# Reshaping a nanobody against an Aquirufa DUF2384 protein

An aspartate stands out on one helix of the target, a DUF2384 domain-containing protein from Aquirufa. In the starting complex, the CDR3 loop of a nanobody gathers around its carboxylate, offering a salt bridge and hydrogen bonds. All structures and binding outcomes described here are computed rather than measured.

Target sequence: MKDQIGYNKKRKDKSLLKDSHCELEILVAELVDYGIEVFNKEEDKFHRWMNKPNDSLDKNTPESLLDSIVGIQEVRNCLNRIEFGNLA

Starting nanobody: DVQLVESGGGLVQAGGSLRLSCAASGFTLSLYPMYWGRQAPGKGREWVSGINSIAGITAYASSVKGRFTISRDNAKNTLYLQMNNLKPEDTALYYCVKPRRASATPSADDDSLAYWGQGTQVTVSS

Predicted starting complex, target first:
Amino acid sequence: MKDQIGYNKKRKDKSLLKDSHCELEILVAELVDYGIEVFNKEEDKFHRWMNKPNDSLDKNTPESLLDSIVGIQEVRNCLNRIEFGNLA
Amino acid sequence: DVQLVESGGGLVQAGGSLRLSCAASGFTLSLYPMYWGRQAPGKGREWVSGINSIAGITAYASSVKGRFTISRDNAKNTLYLQMNNLKPEDTALYYCVKPRRASATPSADDDSLAYWGQGTQVTVSS
């Protein structure tokens, strides 16, 4: 059975922020949740990785690239290589 | 090791101002929507304010809109709540709140979806 990847649809308290979400923030949230899974739910290791300069990203931190769709895709590509390279 | 440490509460007269801080550790604050919640004596928890991740779009409960301002300092990994024109009905324990997943939308009634700090007490005298 395929898991549904999506946003929470709870209605009660979501009105504080839900109607204000933009596509970029949705993509960032999906990236963060994916990255934590790539790091076997070790959130502290994922967040340290996000804040360290990365040679594959021209010495930028992954966190600094999340202000564009292109940057998000580059960071996702790095996470993909970790997941399939079994090097995390 | 998510930690949320609130501070800045205290006793203040009606009409006064306070600024609450939430020092966050164990995660990158800028990557998550963040919230302030509160619980008045003998009442349930309620949302006060929220701020989105990257774009920083803010939202407020109707009871505090125009008086409270949520903000954050990503370099200090710290969330703030500026509270102006305080009223006795604002008396409550104020909590900094982080969703467990970046995509989650936590409910004030359901602790399983979020981390809540220990809270900082705000008491507004008339």
């Amino acid at each position: 059975m395929k898991d549904q990847i999506g946003y929470n649809k709870k209605r009660k308290d979501k009105s504080l922020l839900k109607d204000s979400h933009c596509e970029l923030e949705i993509l960032v949230a999906e990236l963060v949740d994916y990255g934590i899974e790539v790091f076997n739910k070790e959130e502290d290791k994922f967040h340290r990785w996000m804040n360290k300069p990365n040679d594959s990203l021209d010495k930028n931190t992954p966190e600094s690239l999340l202000d564009s769709i292109v940057g998000i895709q580059e960071v996702r590509n790095c996470l993909n290589r970790i997941e399939f390279g079994n090097l995390a | 090791d998510v930690q949320l440490v609130e501070s800045g509460g205290g006793l203040v007269q009606a009409g006064g101002s306070l600024r609450l801080s939430c020092a966050a550790s164990g995660f990158t604050l800028s990557l998550y929507p963040m919230y302030w919640g509160r619980q008045a004596p003998g009442k349930g928890r309620e949302w006060v304010s929220g701020i989105n991740s990257i774009a920083g779009i803010t939202a407020y409960a109707s009871s505090v809109k125009g008086r409270f301002t949520i903000s954050r300092d990503n370099a200090k990994n710290t969330l703030y709540l500026q509270m102006n024109n305080l009223k006795p009905e604002d008396t409550a324990l104020y909590y900094c709140v982080k969703p467990r997943r970046a995509s989650a939308t936590p409910s004030a009634d359901d602790d399983s979806l979020a981390y809540w700090g220990q809270g900082t007490q705000v008491t507004v005298s008339s």

Residues are numbered sequentially along each chain, not by an antibody scheme. The aspartate is target Asp33, met by binder Arg101, Ala102 and Ser103. CDR1 lies against target Val32, His47 and Met50, CDR2 reaches target Leu17, Glu25 and Val28, and the binder's framework Trp47 rests on target Leu16. Each mutant is made from and compared with the best design so far, called the reference.

## Mutant 1: R101A and D110V

With R101A and D110V in place, predicted binding is weaker than for the reference. Binder Arg101 originally lies against target Asp33 and forms a salt bridge with it, while Asp110, also in CDR3, has no steady partner. The mutant cannot be placed with confidence. Losing the charge pair is a plausible cause, but the two replacements cannot be judged separately.

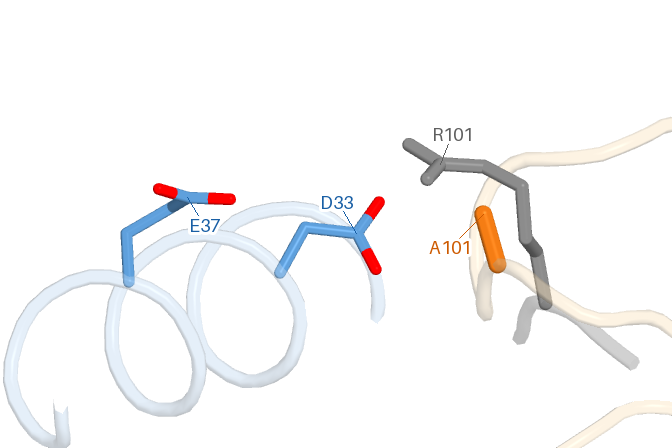
R101A beside target Asp33 and Glu37, with the old side chain in gray, the new one in orange and target residues in blue. These views use one predicted model apiece and draw its polar contacts as dashes; only those that persist from model to model count as bonds in the text.

## Mutant 2: A102V

Here's what A102V does to this binder: it lowers predicted affinity. Ala102 of CDR3 nestles against target Ala29 and Val32 while its backbone hydrogen-bonds to Asp33. With valine, no reliable pose emerges. The branched side chain may need more room than this close approach to the helix allows.

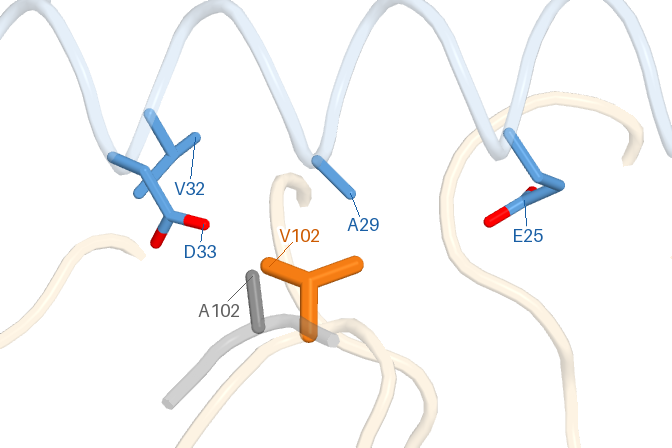
A102V among target Glu25, Ala29, Val32 and Asp33.

## Mutant 3: G50S

The verdict on G50S is essentially unchanged predicted binding. Gly50 of CDR2 grazes target Leu17, and serine grazes Leu16 instead. The pose shifts, parting binder Asn52 from target Leu17 and binder Thr105 from target Lys14. Those contacts seem to matter little, but serine brings no gain and is not kept.

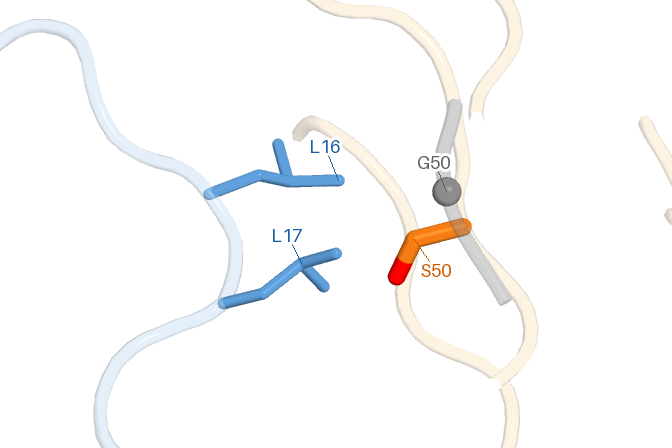
G50S next to target Leu16 and Leu17.

## Mutant 4: D109W

With D109W in place, modelled binding is weaker than for the reference. Asp109 of CDR3 has no lasting contact with the target, and the mutant's placement is uncertain, so contacts do not explain the result. A bulky indole in place of a small acid might disturb the loop's shape.

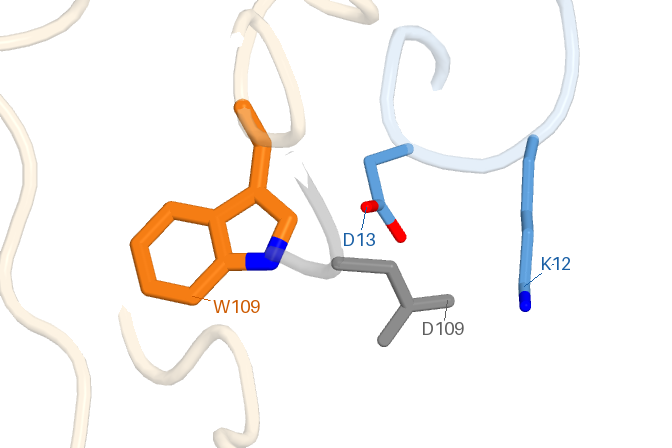
D109W overlaid on the reference pose, with target Lys12 and Asp13.

## Mutant 5: Y35P

Here's what Y35P does: it lowers computed affinity. Binder Tyr35, at the end of CDR1, leans on target Leu17, whereas the mutant has no dependable pose. Proline removes both the aromatic ring and a backbone hydrogen-bond donor, so it could harm the nanobody's own structure as well as this contact.

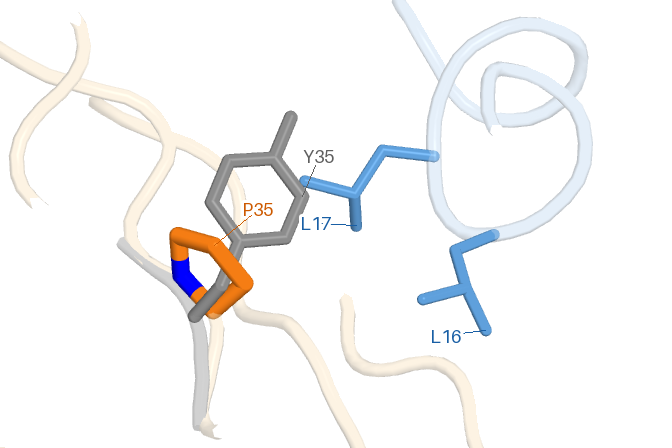
Y35P overlaid on the reference pose, with target Leu16 and Leu17.

## Mutant 6: T28R and R101Y

The verdict on T28R with R101Y is roughly unchanged predicted binding. Thr28 of CDR1 sits against target His47 and hydrogen-bonds to it and to Asn51. Arginine stays against His47 but trades those bonds for a salt bridge with target Glu63. In CDR3, Tyr101 still touches target Asp33, without the former salt bridge.

Binder Asn52 and Thr105 also lose their packing against target Leu17 and Lys14, respectively. Gains and losses may cancel, and neither replacement is carried forward.

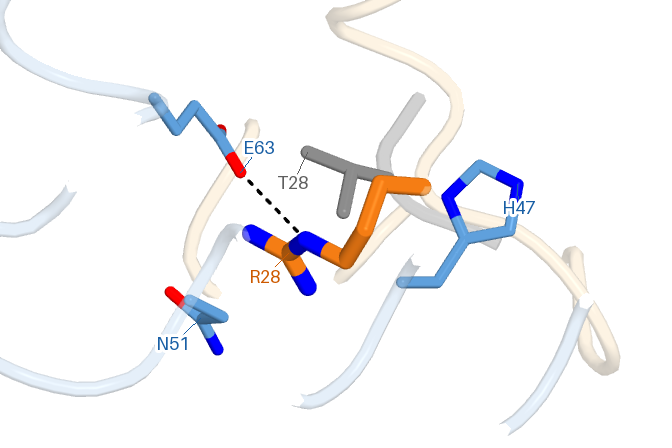
T28R with target His47, Asn51 and Glu63.

## Mutant 7: I54G

With I54G in place, predicted binding is far weaker than for the reference. Ile54 of CDR2 makes a hydrophobic contact with target Val28, and the glycine mutant finds no convincing position. Removing the side chain probably leaves that patch uncovered and may also loosen the loop.

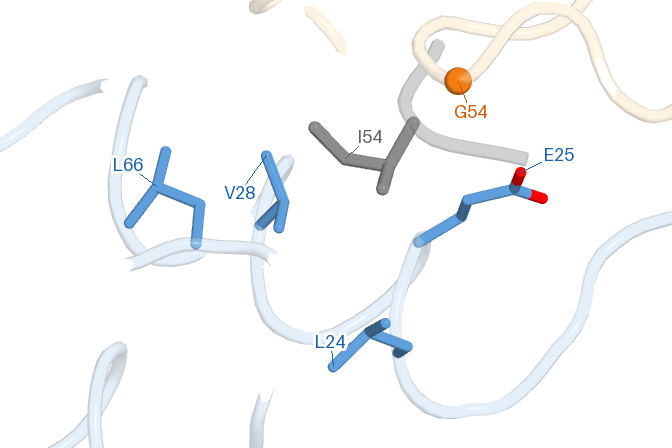
I54G overlaid on the reference pose, with target Leu24, Glu25, Val28 and Leu66.

## Mutant 8: I54V

Here's what I54V does: it leaves predicted affinity about the same. Binder Val54 retains the contact with target Val28, adds one with Leu24 and makes a backbone hydrogen bond to Glu25, while binder Thr105 leaves target Lys14. Taken with the glycine result, this suggests that the position needs some nonpolar bulk but can spare a carbon. The reference keeps isoleucine.

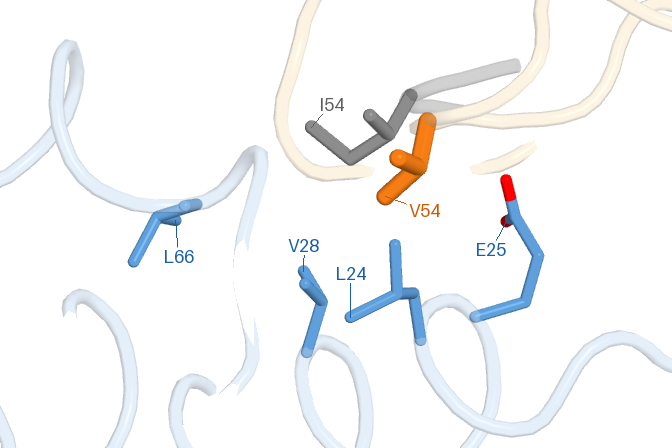
I54V with target Leu24, Glu25, Val28 and Leu66.

## Mutant 9: A102Q

The verdict on A102Q is reduced predicted binding. The close fit of binder Ala102 against target Ala29, Val32 and Asp33 gives way to an uncertain pose. Polar glutamine and nonpolar valine both do worse than alanine, which points to size as the likely problem.

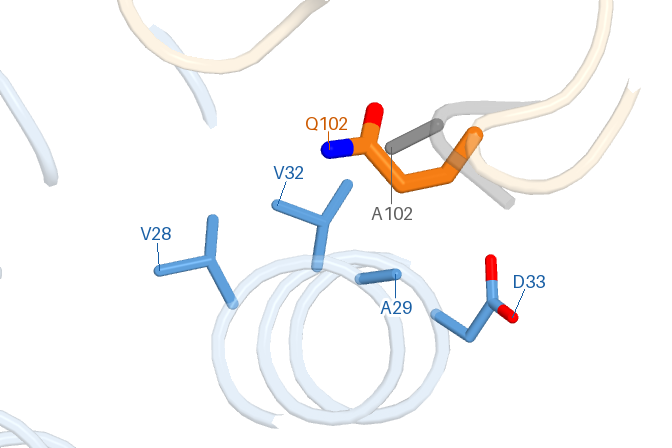
A102Q among target Val28, Ala29, Val32 and Asp33.

## Mutant 10: R100Q and D110N

With R100Q and D110N in place, binding is expected to be weaker than for the reference. Binder Arg100 only brushes target Glu43, and binder Asp110 makes no consistent contact. Neutralizing both leaves no trustworthy pose. Such sparse contacts explain little, though either charge might help organize CDR3.

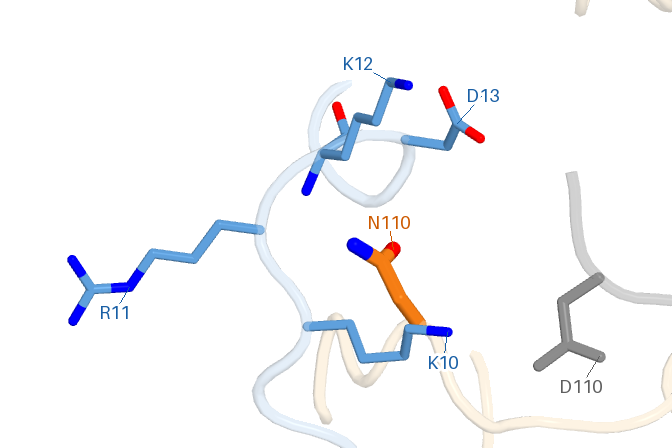
D110N overlaid on the reference pose, with target Lys10, Arg11, Lys12 and Asp13.

## Mutant 11: A55S

Here's what A55S does to this binder: it raises predicted affinity. Ala55 of CDR2 holds target Glu25 through a backbone hydrogen bond. Serine preserves that bond, adds one from its side chain and packs against the glutamate. A small hydroxyl donor suits a nearby carboxylate, which probably accounts for the gain. This mutant becomes the reference.

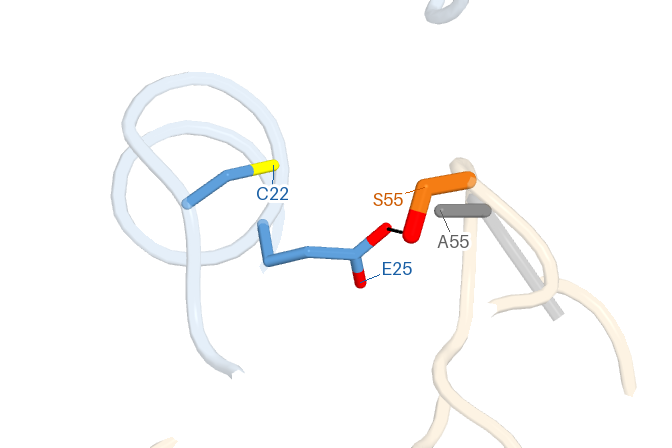
A55S beside target Cys22 and Glu25.

## Mutant 12: I51P

The verdict on I51P is reduced modelled binding. Ile51 of CDR2 has only a glancing contact with target Leu17, and the proline mutant cannot be positioned reliably. That contact seems too slight to explain the loss. Proline may instead impose a loop shape that fits poorly with the rest of this particular design.

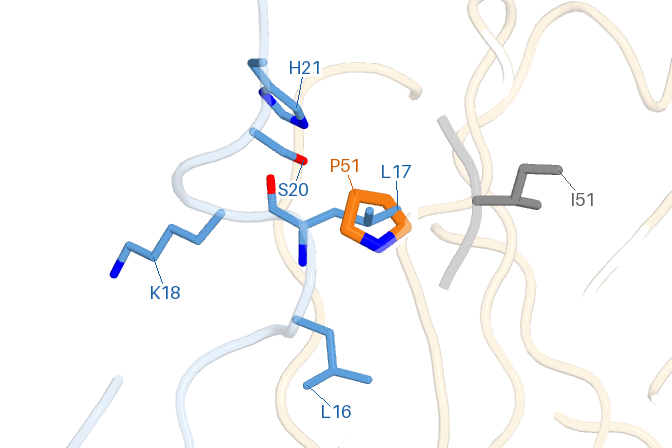
I51P overlaid on the reference pose, with target Leu16, Leu17, Lys18, Ser20 and His21.

## Mutant 13: T28V and I51P

With T28V and I51P in place, predicted binding is far stronger than for the reference. The pose shifts. Binder Val28 gives up threonine's hydrogen bonds to target His47 and Asn51, lies against Glu43, Asp44 and His47, and bonds to Glu43 through its backbone. Binder Pro51 rests on target Leu17 and Glu25, where isoleucine only skimmed Leu17.

The rest of CDR1 changes partners too. Binder Ser30 moves its hydrogen bond from target Glu63 to His47, and binder Leu31 gains target Ile36 and Glu43. Binder Phe27 leaves target His47, and binder Tyr32 leaves target Val32.

Since I51P alone does worse, T28V makes the difference when proline is present, perhaps by releasing polar contacts so that the nanobody can settle differently. T28V is not tested alone, so proline's share is unknown. Both join A55S in the new reference.

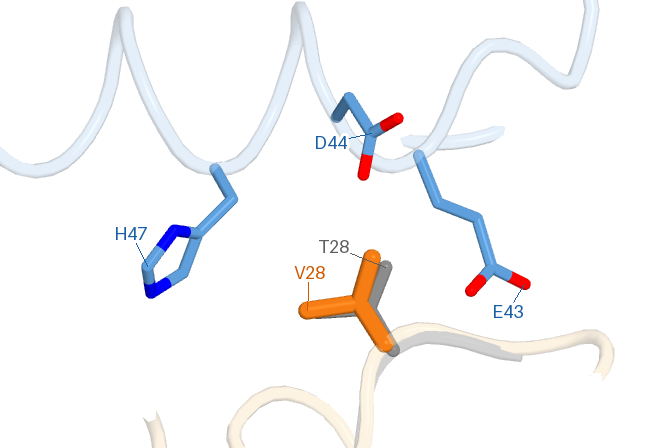
T28V with target Glu43, Asp44 and His47, the earlier binder overlaid on the new pose.

## Mutant 14: I57Q and D110W

Here's what I57Q and D110W do together: they sharply lower predicted affinity. Ile57 of CDR2 lies along target Glu25, while binder Asp110 still has no regular partner. The mutant yields no credible pose. Glutamine may pack less well than isoleucine, or tryptophan may upset CDR3, and this pair cannot distinguish the two.

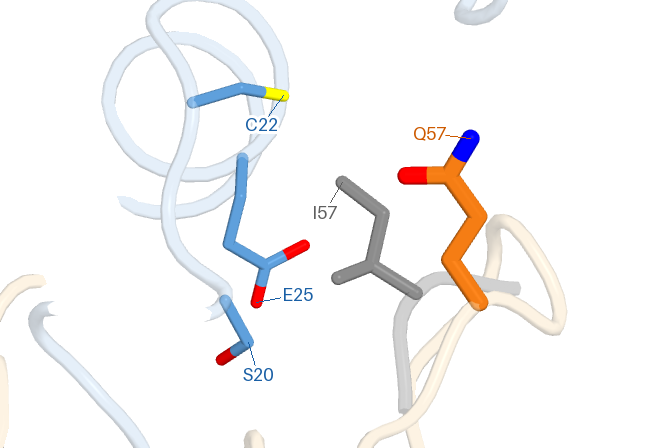
I57Q overlaid on the reference pose, with target Ser20, Cys22 and Glu25.

## Mutant 15: F27Q

The verdict on F27Q is greatly reduced predicted binding. Phe27 of CDR1 now scarcely reaches target Glu43, yet with glutamine the nanobody adopts a different pose, its Gln27 against target Asn51. The lost contact hardly explains so large an effect. An aromatic residue here often supports CDR1 from within, and Phe27 may do so.

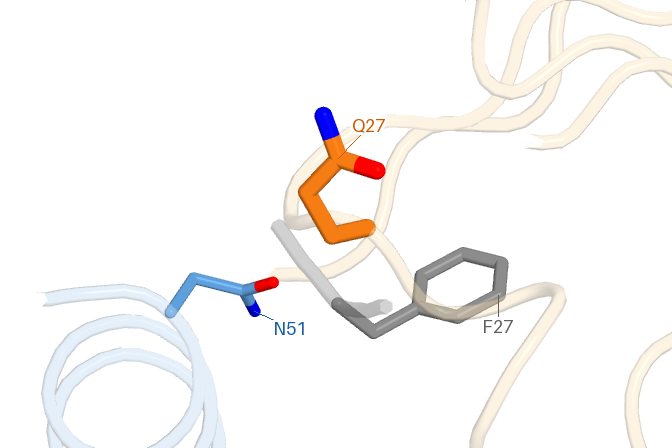
F27Q with target Asn51, the earlier binder overlaid on the new pose.

## Mutant 16: F27V

With F27V in place, computed binding is far weaker than for the reference. Although binder Phe27 makes only that faint contact with target Glu43, the mutant has no well-defined placement. Valine is hydrophobic but fails as glutamine does, suggesting that the ring's size and shape matter.

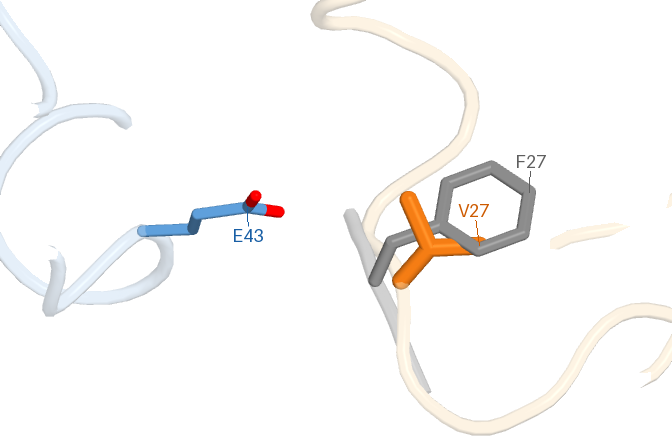
F27V overlaid on the reference pose, with target Glu43.

## Mutant 17: S30G

Here's what S30G does: it raises modelled affinity. Ser30 of CDR1 hydrogen-bonds to target His47, which glycine merely grazes. The pose shifts, however, bringing binder Tyr32 onto target Ile36 and the binder's framework Asn74 onto His47. Glycine's small size or backbone freedom may permit packing that is worth more than the lost bond. S30G is carried into the reference.

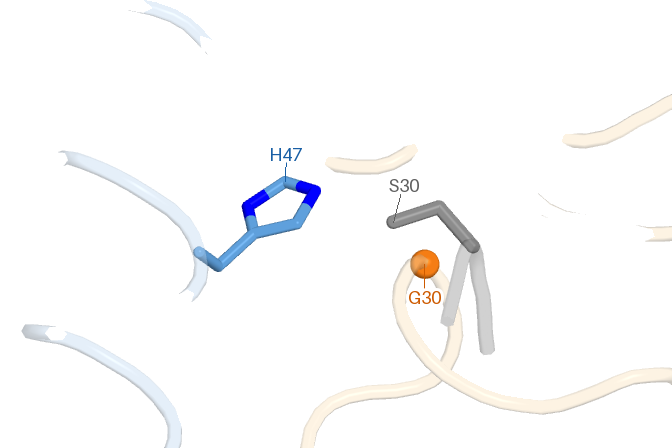
S30G beside target His47.

## Mutant 18: S53D

The verdict on S53D is reduced predicted binding. Ser53 of CDR2 hydrogen-bonds to target Glu25, whereas aspartate makes only marginal contact with target Glu25 and Val28. As the pose shifts, binder Pro51, Ser55 and Ile57 lose their packing on target Leu17, Val28 and Leu24, respectively. Repulsion between the carboxylates probably displaces the loop.

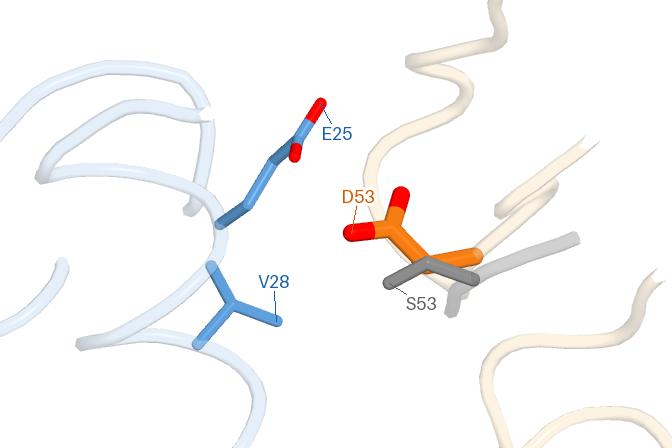
S53D with target Glu25 and Val28.

## Mutant 19: R101K

With R101K in place, predicted binding is about the same as for the reference. Binder Arg101 forms a salt bridge with target Asp33, while lysine simply lies against it. Together with the earlier mutant carrying Tyr101, this suggests that the bridge is dispensable if a sizeable side chain stays in contact. Arginine is retained.

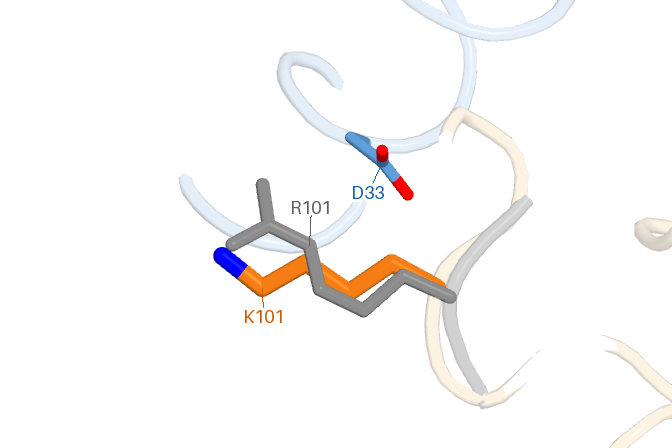
R101K beside target Asp33.

## The final design and what the target wants

The best design carries T28V, S30G, I51P and A55S. It is predicted to bind far better than the starting nanobody, and its interface is modelled with confidence.

Final nanobody: DVQLVESGGGLVQAGGSLRLSCAASGFVLGLYPMYWGRQAPGKGREWVSGPNSISGITAYASSVKGRFTISRDNAKNTLYLQMNNLKPEDTALYYCVKPRRASATPSADDDSLAYWGQGTQVTVSS

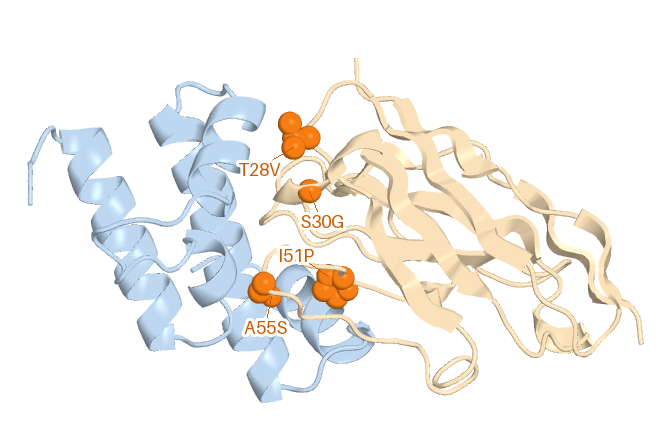
The whole final complex, with the target in pale blue, the binder in pale orange and the side chains that differ from the start as orange spheres.

Around target Asp33, the predictions favor a close approach by CDR3. Binder Ala102 fits against target Ala29 and Val32, and its backbone joins binder Ser103 in hydrogen-bonding to the aspartate. Binder position 101 accepts arginine or lysine.

Around target Glu25, they favor small neutral donors flanked by nonpolar side chains. In the final pose binder Ser53 supplies the hydrogen bond, while binder Ser55 now rests on target Val28 and Leu66. Binder Ile54 meets target Glu63 and Leu66, and valine serves about as well there in the starting design. Binder Trp47, Pro51, Ile57 and Ala59 together cover target Leu16 and Leu17.

Around target Glu43 and His47, they favor packing by binder Val28, Leu31 and Tyr32, with glycine at position 30 and Phe27 preserved as a likely support for the loop. Binder Val28 is best kept with Pro51, the only setting in which it is tested.

The predictions argue against enlarging binder Ala102, placing an acid at position 53, stripping the side chain from 54, removing the ring at 27, or introducing proline at 35 or tryptophan at 109. Every mutant that replaces binder Asp110 also does worse, although each carries a second replacement that could be responsible.